Mutating a nanobody against an iron-sulfur cluster assembly protein

The target, an iron-sulfur cluster assembly accessory protein from Alphaproteobacteria: MTHDFSLSSGAKKRISEILSEQNKDTAEKSGVRILVDSGGCNGFQYKFSVDTTNTAEDIIIEEDGAIVIIDKISLDLLKGSELQYEDELMGAHFKIKNPNAASSCGCGNSFSLADEE

The starting nanobody: QVQLVESGGGSVQAGGSLRLSCAASGSSISIYNMAWFRQAPGKGREGVAVIASRTHYADAVKGRFTISQDNAKNTLYLQMNSLKPEDTAMYYCAAWDRLGVVDSDDEELQPQYWGQGTQVTVSS

A model of the two together, with the target as the first chain:
Amino acid sequence: MTHDFSLSSGAKKRISEILSEQNKDTAEKSGVRILVDSGGCNGFQYKFSVDTTNTAEDIIIEEDGAIVIIDKISLDLLKGSELQYEDELMGAHFKIKNPNAASSCGCGNSFSLADEE
Amino acid sequence: QVQLVESGGGSVQAGGSLRLSCAASGSSISIYNMAWFRQAPGKGREGVAVIASRTHYADAVKGRFTISQDNAKNTLYLQMNSLKPEDTAMYYCAAWDRLGVVDSDDEELQPQYWGQGTQVTVSS
Repeated sequence: MTHDFSLSSGAKKRISEILSEQNKDTAEKSGVRILVDSGGCNGFQYKFSVDTTNTAEDIIIEEDGAIVIIDKISLDLLKGSELQYEDELMGAHFKIKNPNAASSCGCGNSFSLADEE
Repeated sequence: QVQLVESGGGSVQAGGSLRLSCAASGSSISIYNMAWFRQAPGKGREGVAVIASRTHYADAVKGRFTISQDNAKNTLYLQMNSLKPEDTAMYYCAAWDRLGVVDSDDEELQPQYWGQGTQVTVSS
């Protein structure tokens, strides 16, 4: 047990595919950065991007060729969450199942914190 | 941030073939999931084919249509073989971010970018 944030097999496969396409001929390794930022309808929102930089405040999750970069603050907000990937005719996207979220708006990437502290 | 323009539609007899193209500008299509949708007169818009991690096809077109893309030309294609009158529709190119994320089991990510469409008419 290293982190309380998990990647489904589908998410790992998709992330590794995206990363292998993005930057195949550079010495720098890239990863998918997951950021929980202020904003959105409920005060927080998820932002995904490809990033080649990290700091001492980042946690790097590397599993089966998938590399995910999450700063400590964002990871705290994502504790107990699972990153999934859906791959169907009408549903090709990542999903986050976040037990810390009290609500989400219809935009799909915003949430508010549950009253847990 | 991406603009999509379809071409290659037209009229063809049943059993014929057409190849649709979707030229993209403003961004590389390599950062998007790409898809074709269609809408027949008096019907809702329906998914035809998608390229994401894998390719997917509507049952009605499986085995007859092939979606592909050429990242160097920034272009999405739909090869349509063995066309039927039921394939008559306006065909649309669509895209959404490969890193798109949702936080609800019931939500699907809607395509963010659409072309104007190209008409395909299949006569018997």

The site spans a helical face of the target (Lys13 to Gln22), strands bearing Phe48, Tyr85, Asp87 and Ala92 to Lys95, and the loop at Leu89 and Met90. The nanobody approaches mainly with its CDR2 and CDR3 loops. Numbering is sequential along each chain, not by an antibody scheme.

All structures and binding effects here come from computation, not measurement. Each trial mutates the nanobody and is compared with the template, the best design so far.

Trial 1. p.Ser53Gly+p.Val102Ile+p.Ser104His. In CDR2, Ser53 hydrogen-bonds to target Glu17 and rests against Arg14 and Tyr85. In CDR3, Val102 pairs its backbone with target Phe94 and Ile96, while Ser104 grazes Lys95. Predicted binding is essentially unchanged. Gly53 gives up the hydrogen bond, Ile102 keeps the pairing and His104 stays peripheral, so the serine's bond may be dispensable here.

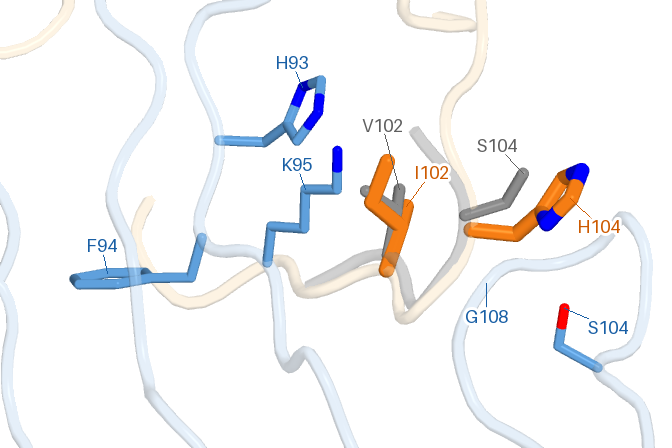
Positions 102 and 104 in p.Val102Ile+p.Ser104His near target His93, Phe94 and Lys95, with old side chains gray, new ones orange and target residues blue. These views use one predicted model apiece and draw its polar contacts as dashes; the description keeps to bonds found in a majority of the models.

Trial 2. p.Asp106Tyr replaces a CDR3 residue with no lasting target contact. The mutation is computed to be strongly unfavorable. The variant has no reliable pose, so contacts cannot explain the loss.

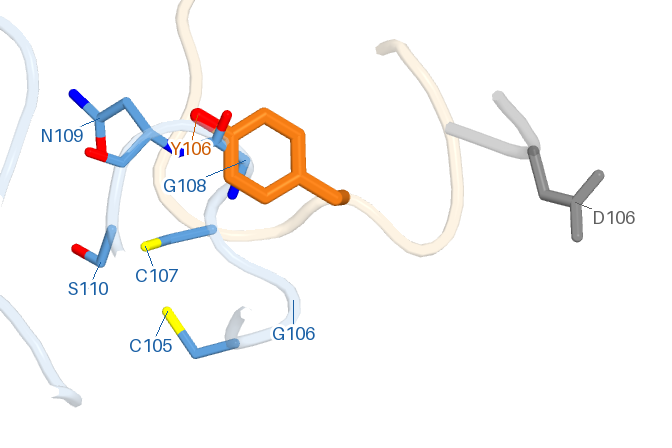
The p.Asp106Tyr variant, overlaid on the template's pose near target Cys105 to Ser110.

Trial 3. p.Ala52Tyr. This CDR2 alanine sits just within reach of target Arg14, Tyr85, Asp87 and Ala92. The variant is a much poorer predicted binder. Tyr52 hydrogen-bonds to Asp87 and leans on the other three, but binder Ser53 loses its packing and His56 its bond to the Asp87 backbone. The ring probably crowds its neighbors out of place.

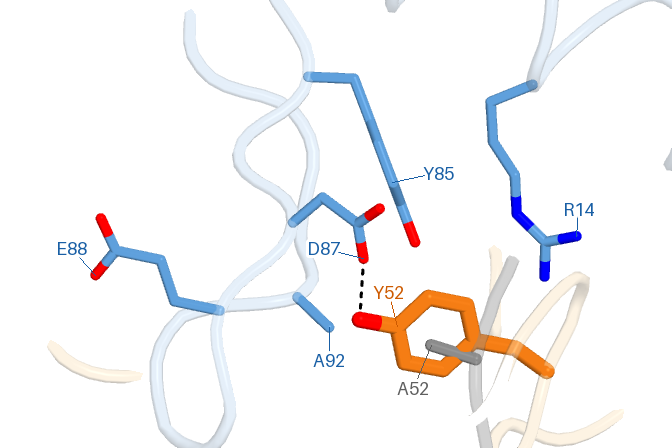
The p.Ala52Tyr site among target Arg14, Tyr85, Asp87 and Ala92.

Trial 4. p.Ala58Glu+p.Val101Leu+p.Ser104Asp. Ala58 in CDR2 brushes target Leu89, Ser104 brushes Lys95, and Val101 in CDR3 lies against Phe48 and Phe94 to Ile96. The prediction hardly moves. Glu58 remains marginal, Asp104 meets target Lys97, and Leu101 trades Phe48 for Tyr46, plausibly an even exchange of aromatic partners.

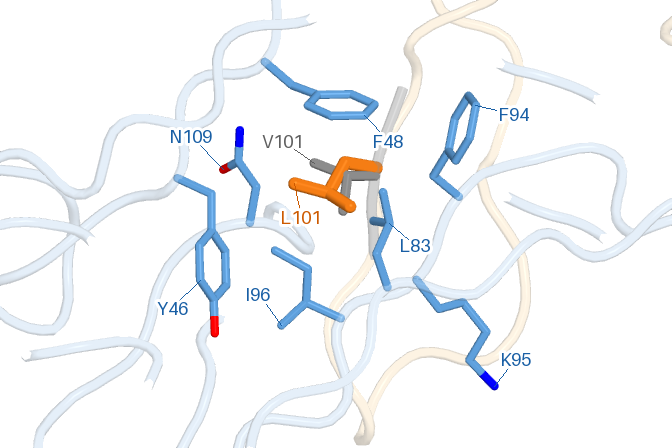
The p.Val101Leu site beside target Tyr46, Phe48 and Phe94.

Trial 5. p.Arg54Asp. Arg54 in CDR2 forms a salt bridge and backbone hydrogen bonds with target Asp87. The charge reversal is computed to be favorable and becomes the template. Asp54 keeps a backbone bond to Asp87 despite their like charges, and binder Ser53 gains a hydrogen bond to target Lys13. An acid may suit that nearby lysine better than arginine does, though the contacts explain the gain only partly.

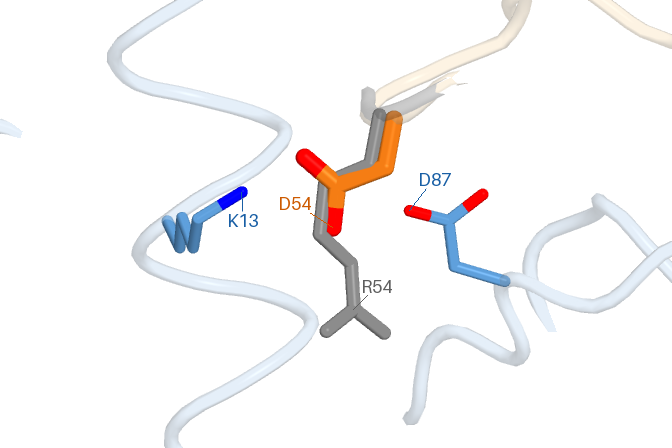
The p.Arg54Asp site with target Lys13 and Asp87.

Trial 6. p.Val50Leu enlarges a CDR2 side chain that rests on target Leu89. The result is a comparable predicted binder, and the template stays. Leu50 keeps the same partner, suggesting that either aliphatic residue can cover it.

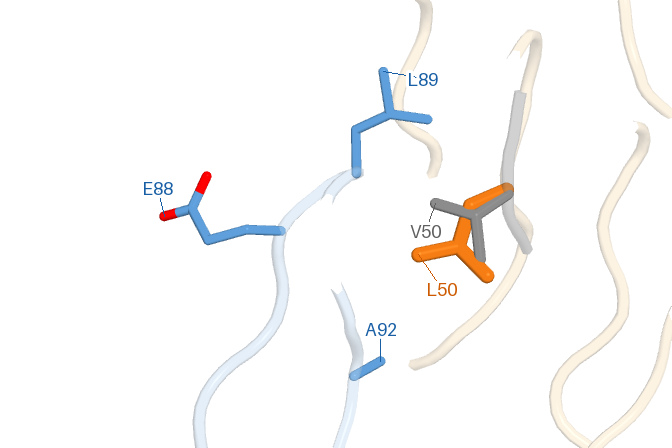
The p.Val50Leu site next to target Leu89.

Trial 7. p.His56Gln+p.Val101Leu+p.Glu108His. His56 in CDR2 hydrogen-bonds to the side chain and backbone of target Asp87 and covers Glu88 and Leu89. In CDR3, Val101 lies against target Phe48 and Phe94, and Glu108 against Met90. Together the mutations are computed to be highly unfavorable. Gln56 retains only Glu88, Leu101 extends its packing, His108 stays on Met90, and binder Val102 loses its bond to Ile96. Since Leu101 was tolerated in trial 4, the lost histidine bonds are a likelier cause, though not isolated.

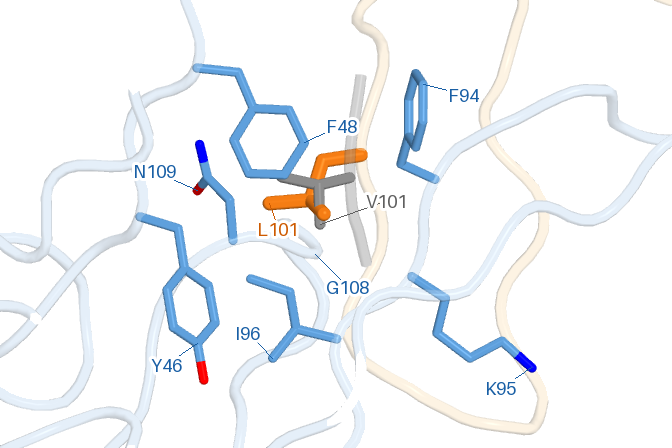
The p.Val101Leu site among target Tyr46, Phe48, Phe94 and Ile96.

Trial 8. p.Ala52Arg revisits the alanine lightly touching target Arg14, Tyr85, Asp87 and Ala92. A far poorer predicted binder results. Arg52 makes a salt bridge to Asp87 and a bond to the Leu89 backbone, but binder Asn33 loses its bond to Ala92 and Ser53 its hold on Lys13 and Arg14. As with tyrosine, bulk seems to cost more than the new bonds repay.

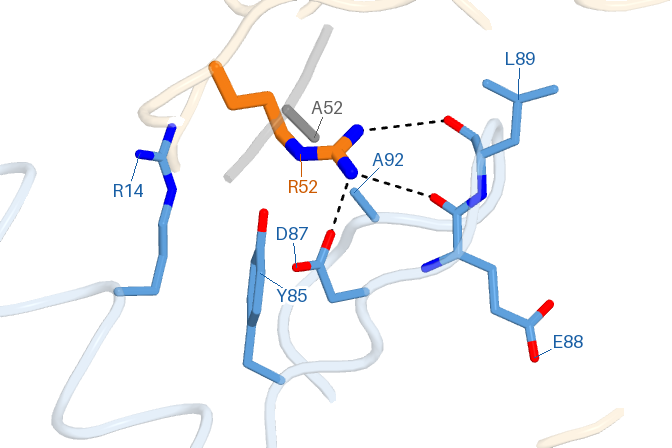
The p.Ala52Arg site with target Arg14, Asp87 and Leu89.

Trial 9. p.Ser53Ile. The template's serine hydrogen-bonds to target Lys13 and Glu17 and contacts Arg14. This mutation is computed to be unfavorable. Ile53 packs more widely, reaching Tyr85 and Asp87, but makes neither side-chain bond. Glycine was tolerated earlier, so the trouble may be hydrophobic bulk among charged residues.

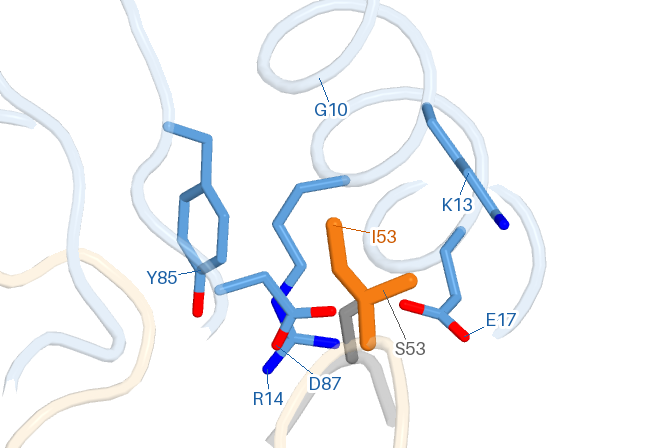
The p.Ser53Ile site facing target Lys13, Arg14 and Glu17.

Trial 10. p.Asp105Ala+p.Glu107Asp+p.Leu109Asn, all in CDR3. Asp105 forms salt bridges with target Lys95 and Lys97, Glu107 skims His93 and the target's tail, and Leu109 rests on His93. The combination is a poorer predicted binder. Ala105 loses contact, Asp107 stays marginal, and Asn109 adds a backbone bond to Met90. Losing the charge or the leucine's hydrophobic surface could matter, but the trial cannot separate them.

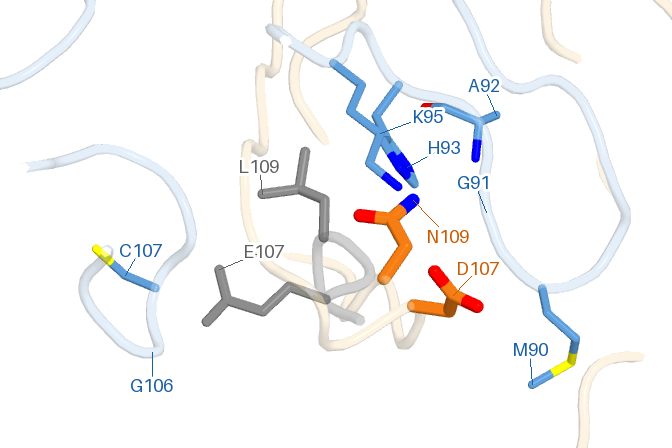
The p.Glu107Asp+p.Leu109Asn sites near target Met90, Gly91 and His93.

Trial 11. p.Asp105Glu lengthens the acid that bridges target Lys95 and Lys97. Its computed effect is neutral, leaving the template in place. Glu105 only brushes the lysines, so close salt bridges appear unnecessary, at least while the charge remains.

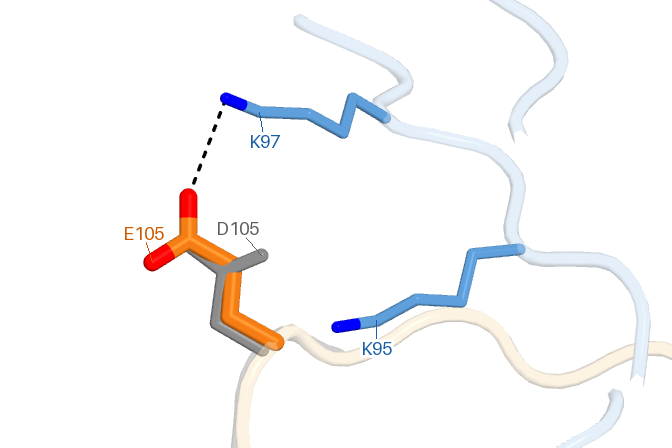
The p.Asp105Glu site with target Lys95 and Lys97.

Trial 12. p.Ala52Tyr+p.Ser53Asn+p.Asp54Tyr. Ala52 sits lightly by target Tyr85, Ser53 bonds to Lys13 and Glu17, and the Asp54 backbone bonds to Asp87. This CDR2 rewrite is computed to be severely unfavorable. No trustworthy pose emerges. Tyr52 was costly alone and may be enough to account for it.

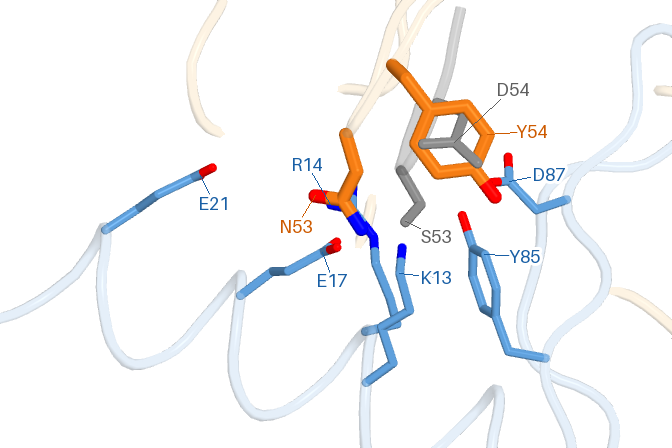
The p.Ser53Asn+p.Asp54Tyr sites, overlaid on the template's pose near target Lys13, Glu17 and Asp87.

Trial 13. p.Glu107Gln removes a charge that skims target His93 and the tail around Cys105. Predicted binding stays level, and the template is retained. Gln107 hydrogen-bonds to the Cys105 backbone, but a bond at the interface's edge apparently adds little.

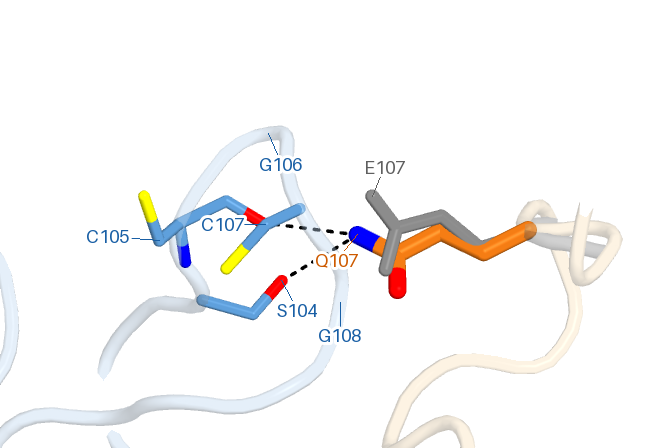
The p.Glu107Gln site along target Ser104 to Gly108.

Trial 14. p.His56Val+p.Leu99Trp+p.Asp103Ile. His56 bonds to target Asp87. In CDR3, Leu99 nestles among target Ile18, Val32, Phe48 and Ser49, while Asp103 touches Tyr46 and pairs with the Gly108 backbone. The variant is a markedly poorer predicted binder. Val56 still packs but loses the hydrogen bonds, Trp99 reaches target Val50 and Phe94, and Ile103 spreads along the tail. The missing bonds or an overfilled pocket could be responsible.

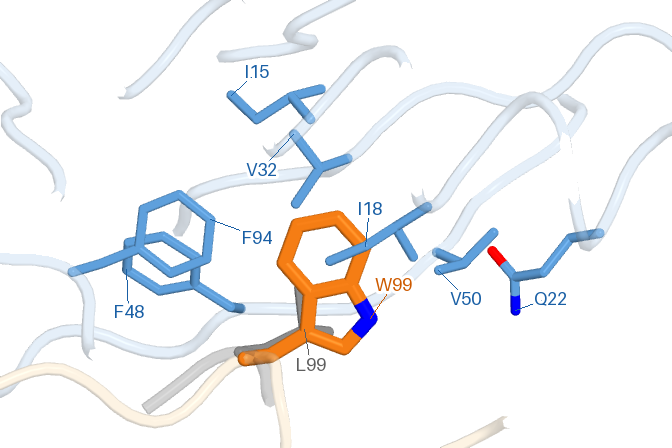
The p.Leu99Trp site among target Ile18, Val32, Phe48 and Phe94.

Trial 15. p.Gly100Lys adds a side chain where CDR3 pairs its backbone with target Phe94. This is a better predicted binder and the new template. Lys100 keeps the pairing and lies against target His93, while binder Leu109 shifts from His93 to Met90. The lysine probably covers surface that glycine leaves bare, and may also stiffen the loop.

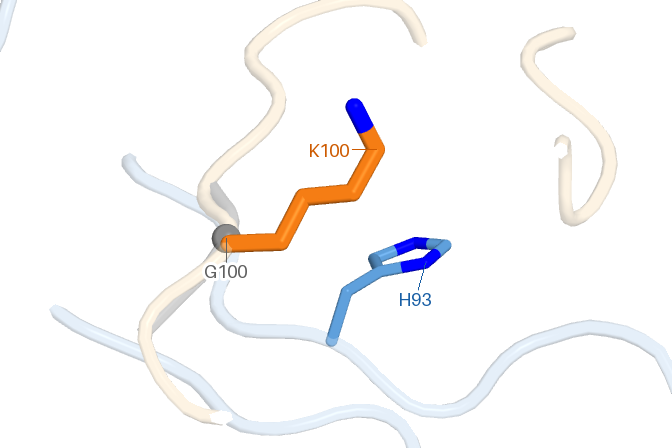
The p.Gly100Lys site beside target His93.

Trial 16. p.Asn33Thr+p.Arg98Lys+p.Val102Leu. Asn33 in CDR1 hydrogen-bonds to target Arg14 and Ala92. In CDR3, Arg98 rests on Ile18, and Val102 touches His93 and Lys95 while pairing with Phe94 and Ile96. The set is computed to be favorable and is carried forward. Lys98 forms a salt bridge with target Glu21, although Arg14 is close. Thr33 loses the hydrogen bonds, and Leu102 keeps only His93 and Phe94. The bridge may help, but no single mutation can be credited.

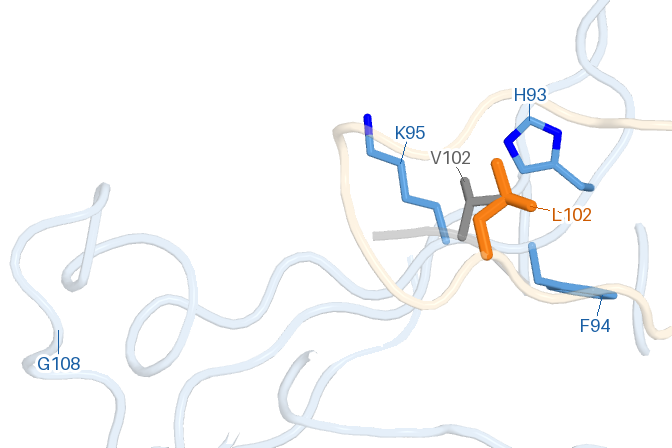
The p.Val102Leu site along target His93, Phe94 and Lys95.

Trial 17. p.Val50His+p.Ser53Asp+p.His56Phe. Val50 covers target Leu89, Ser53 bonds to Lys13 and Glu17, and His56 bonds to Asp87. The outcome is a much poorer predicted binder. His50 finds bonds to Asp87 and Leu89, but Phe56 only packs, Asp53 faces the acidic Glu17 and Glu21, and binder Asp54 loses the salt bridge it now has with Lys13 in the template. Repulsion and lost bonds plausibly combine.

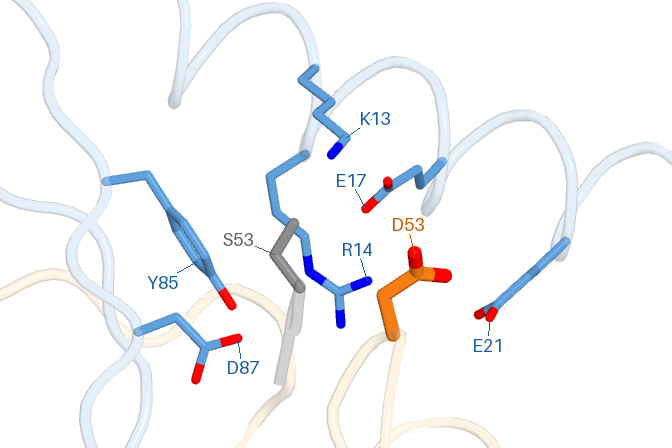
The p.Ser53Asp site near target Lys13, Glu17 and Glu21.

Trial 18. p.Lys98Glu+p.Asp105Gln+p.Leu109His. Lys98 bridges to target Glu21, Asp105 bridges to Lys95, and Leu109 is back on His93. These mutations are computed to be strongly unfavorable. Glu98 turns toward target Arg14 and Tyr85, Gln105 loses contact, and His109 stays on His93. Binder Leu99 leaves Ile18 and Val32, suggesting that the reversed charge may pull CDR3 out of its seat.

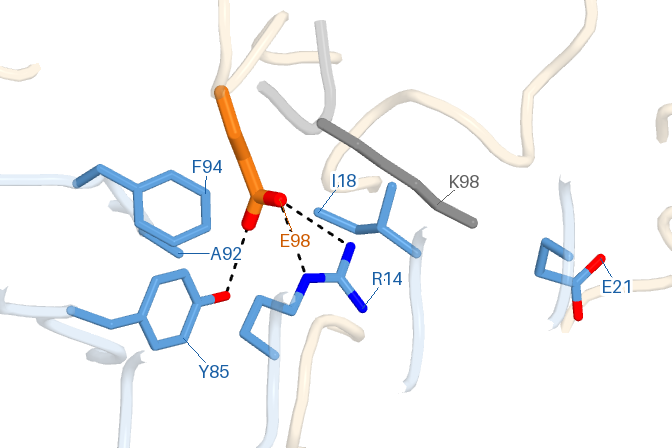
The p.Lys98Glu site among target Arg14, Glu21 and Tyr85.

The best design overall comes from trial 16 and carries p.Asn33Thr+p.Arg54Asp+p.Arg98Lys+p.Gly100Lys+p.Val102Leu. It is a far better predicted binder than the start, with a confidently modelled interface.

Its sequence: QVQLVESGGGSVQAGGSLRLSCAASGSSISIYTMAWFRQAPGKGREGVAVIASDTHYADAVKGRFTISQDNAKNTLYLQMNSLKPEDTAMYYCAAWDKLKVLDSDDEELQPQYWGQGTQVTVSS

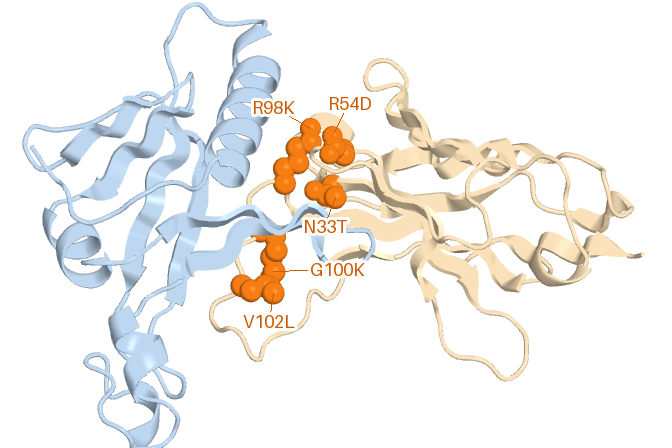
The final complex, with the target pale blue, the nanobody pale orange and side chains that differ from the start as orange spheres.

For this target, the predictions favor a CDR3 that pairs its backbone with target Phe94, flanked by aliphatic side chains. Binder Leu99 sits among Ile18, Val32 and Phe48, and valine or leucine at 101 meets the neighboring aromatics. Lysine at 100 covers target His93, helped by leucines at 102 and 109, and lysine at 98 reaches Glu21. Binder Trp96 bonds to the Ala92 backbone, and framework Phe37 covers Met90.

In CDR2, they favor valine or leucine at 50 against target Leu89, small residues at 52 and 53, aspartate at 54 near Lys13, and histidine at 56 bonding to Asp87. Bulk at 52, isoleucine at 53 and tyrosine at 106 each hurt predicted binding on their own. Replacing His56, placing acids at 53 or 98 and neutralizing 105 also look risky, though each was tried only alongside other mutations.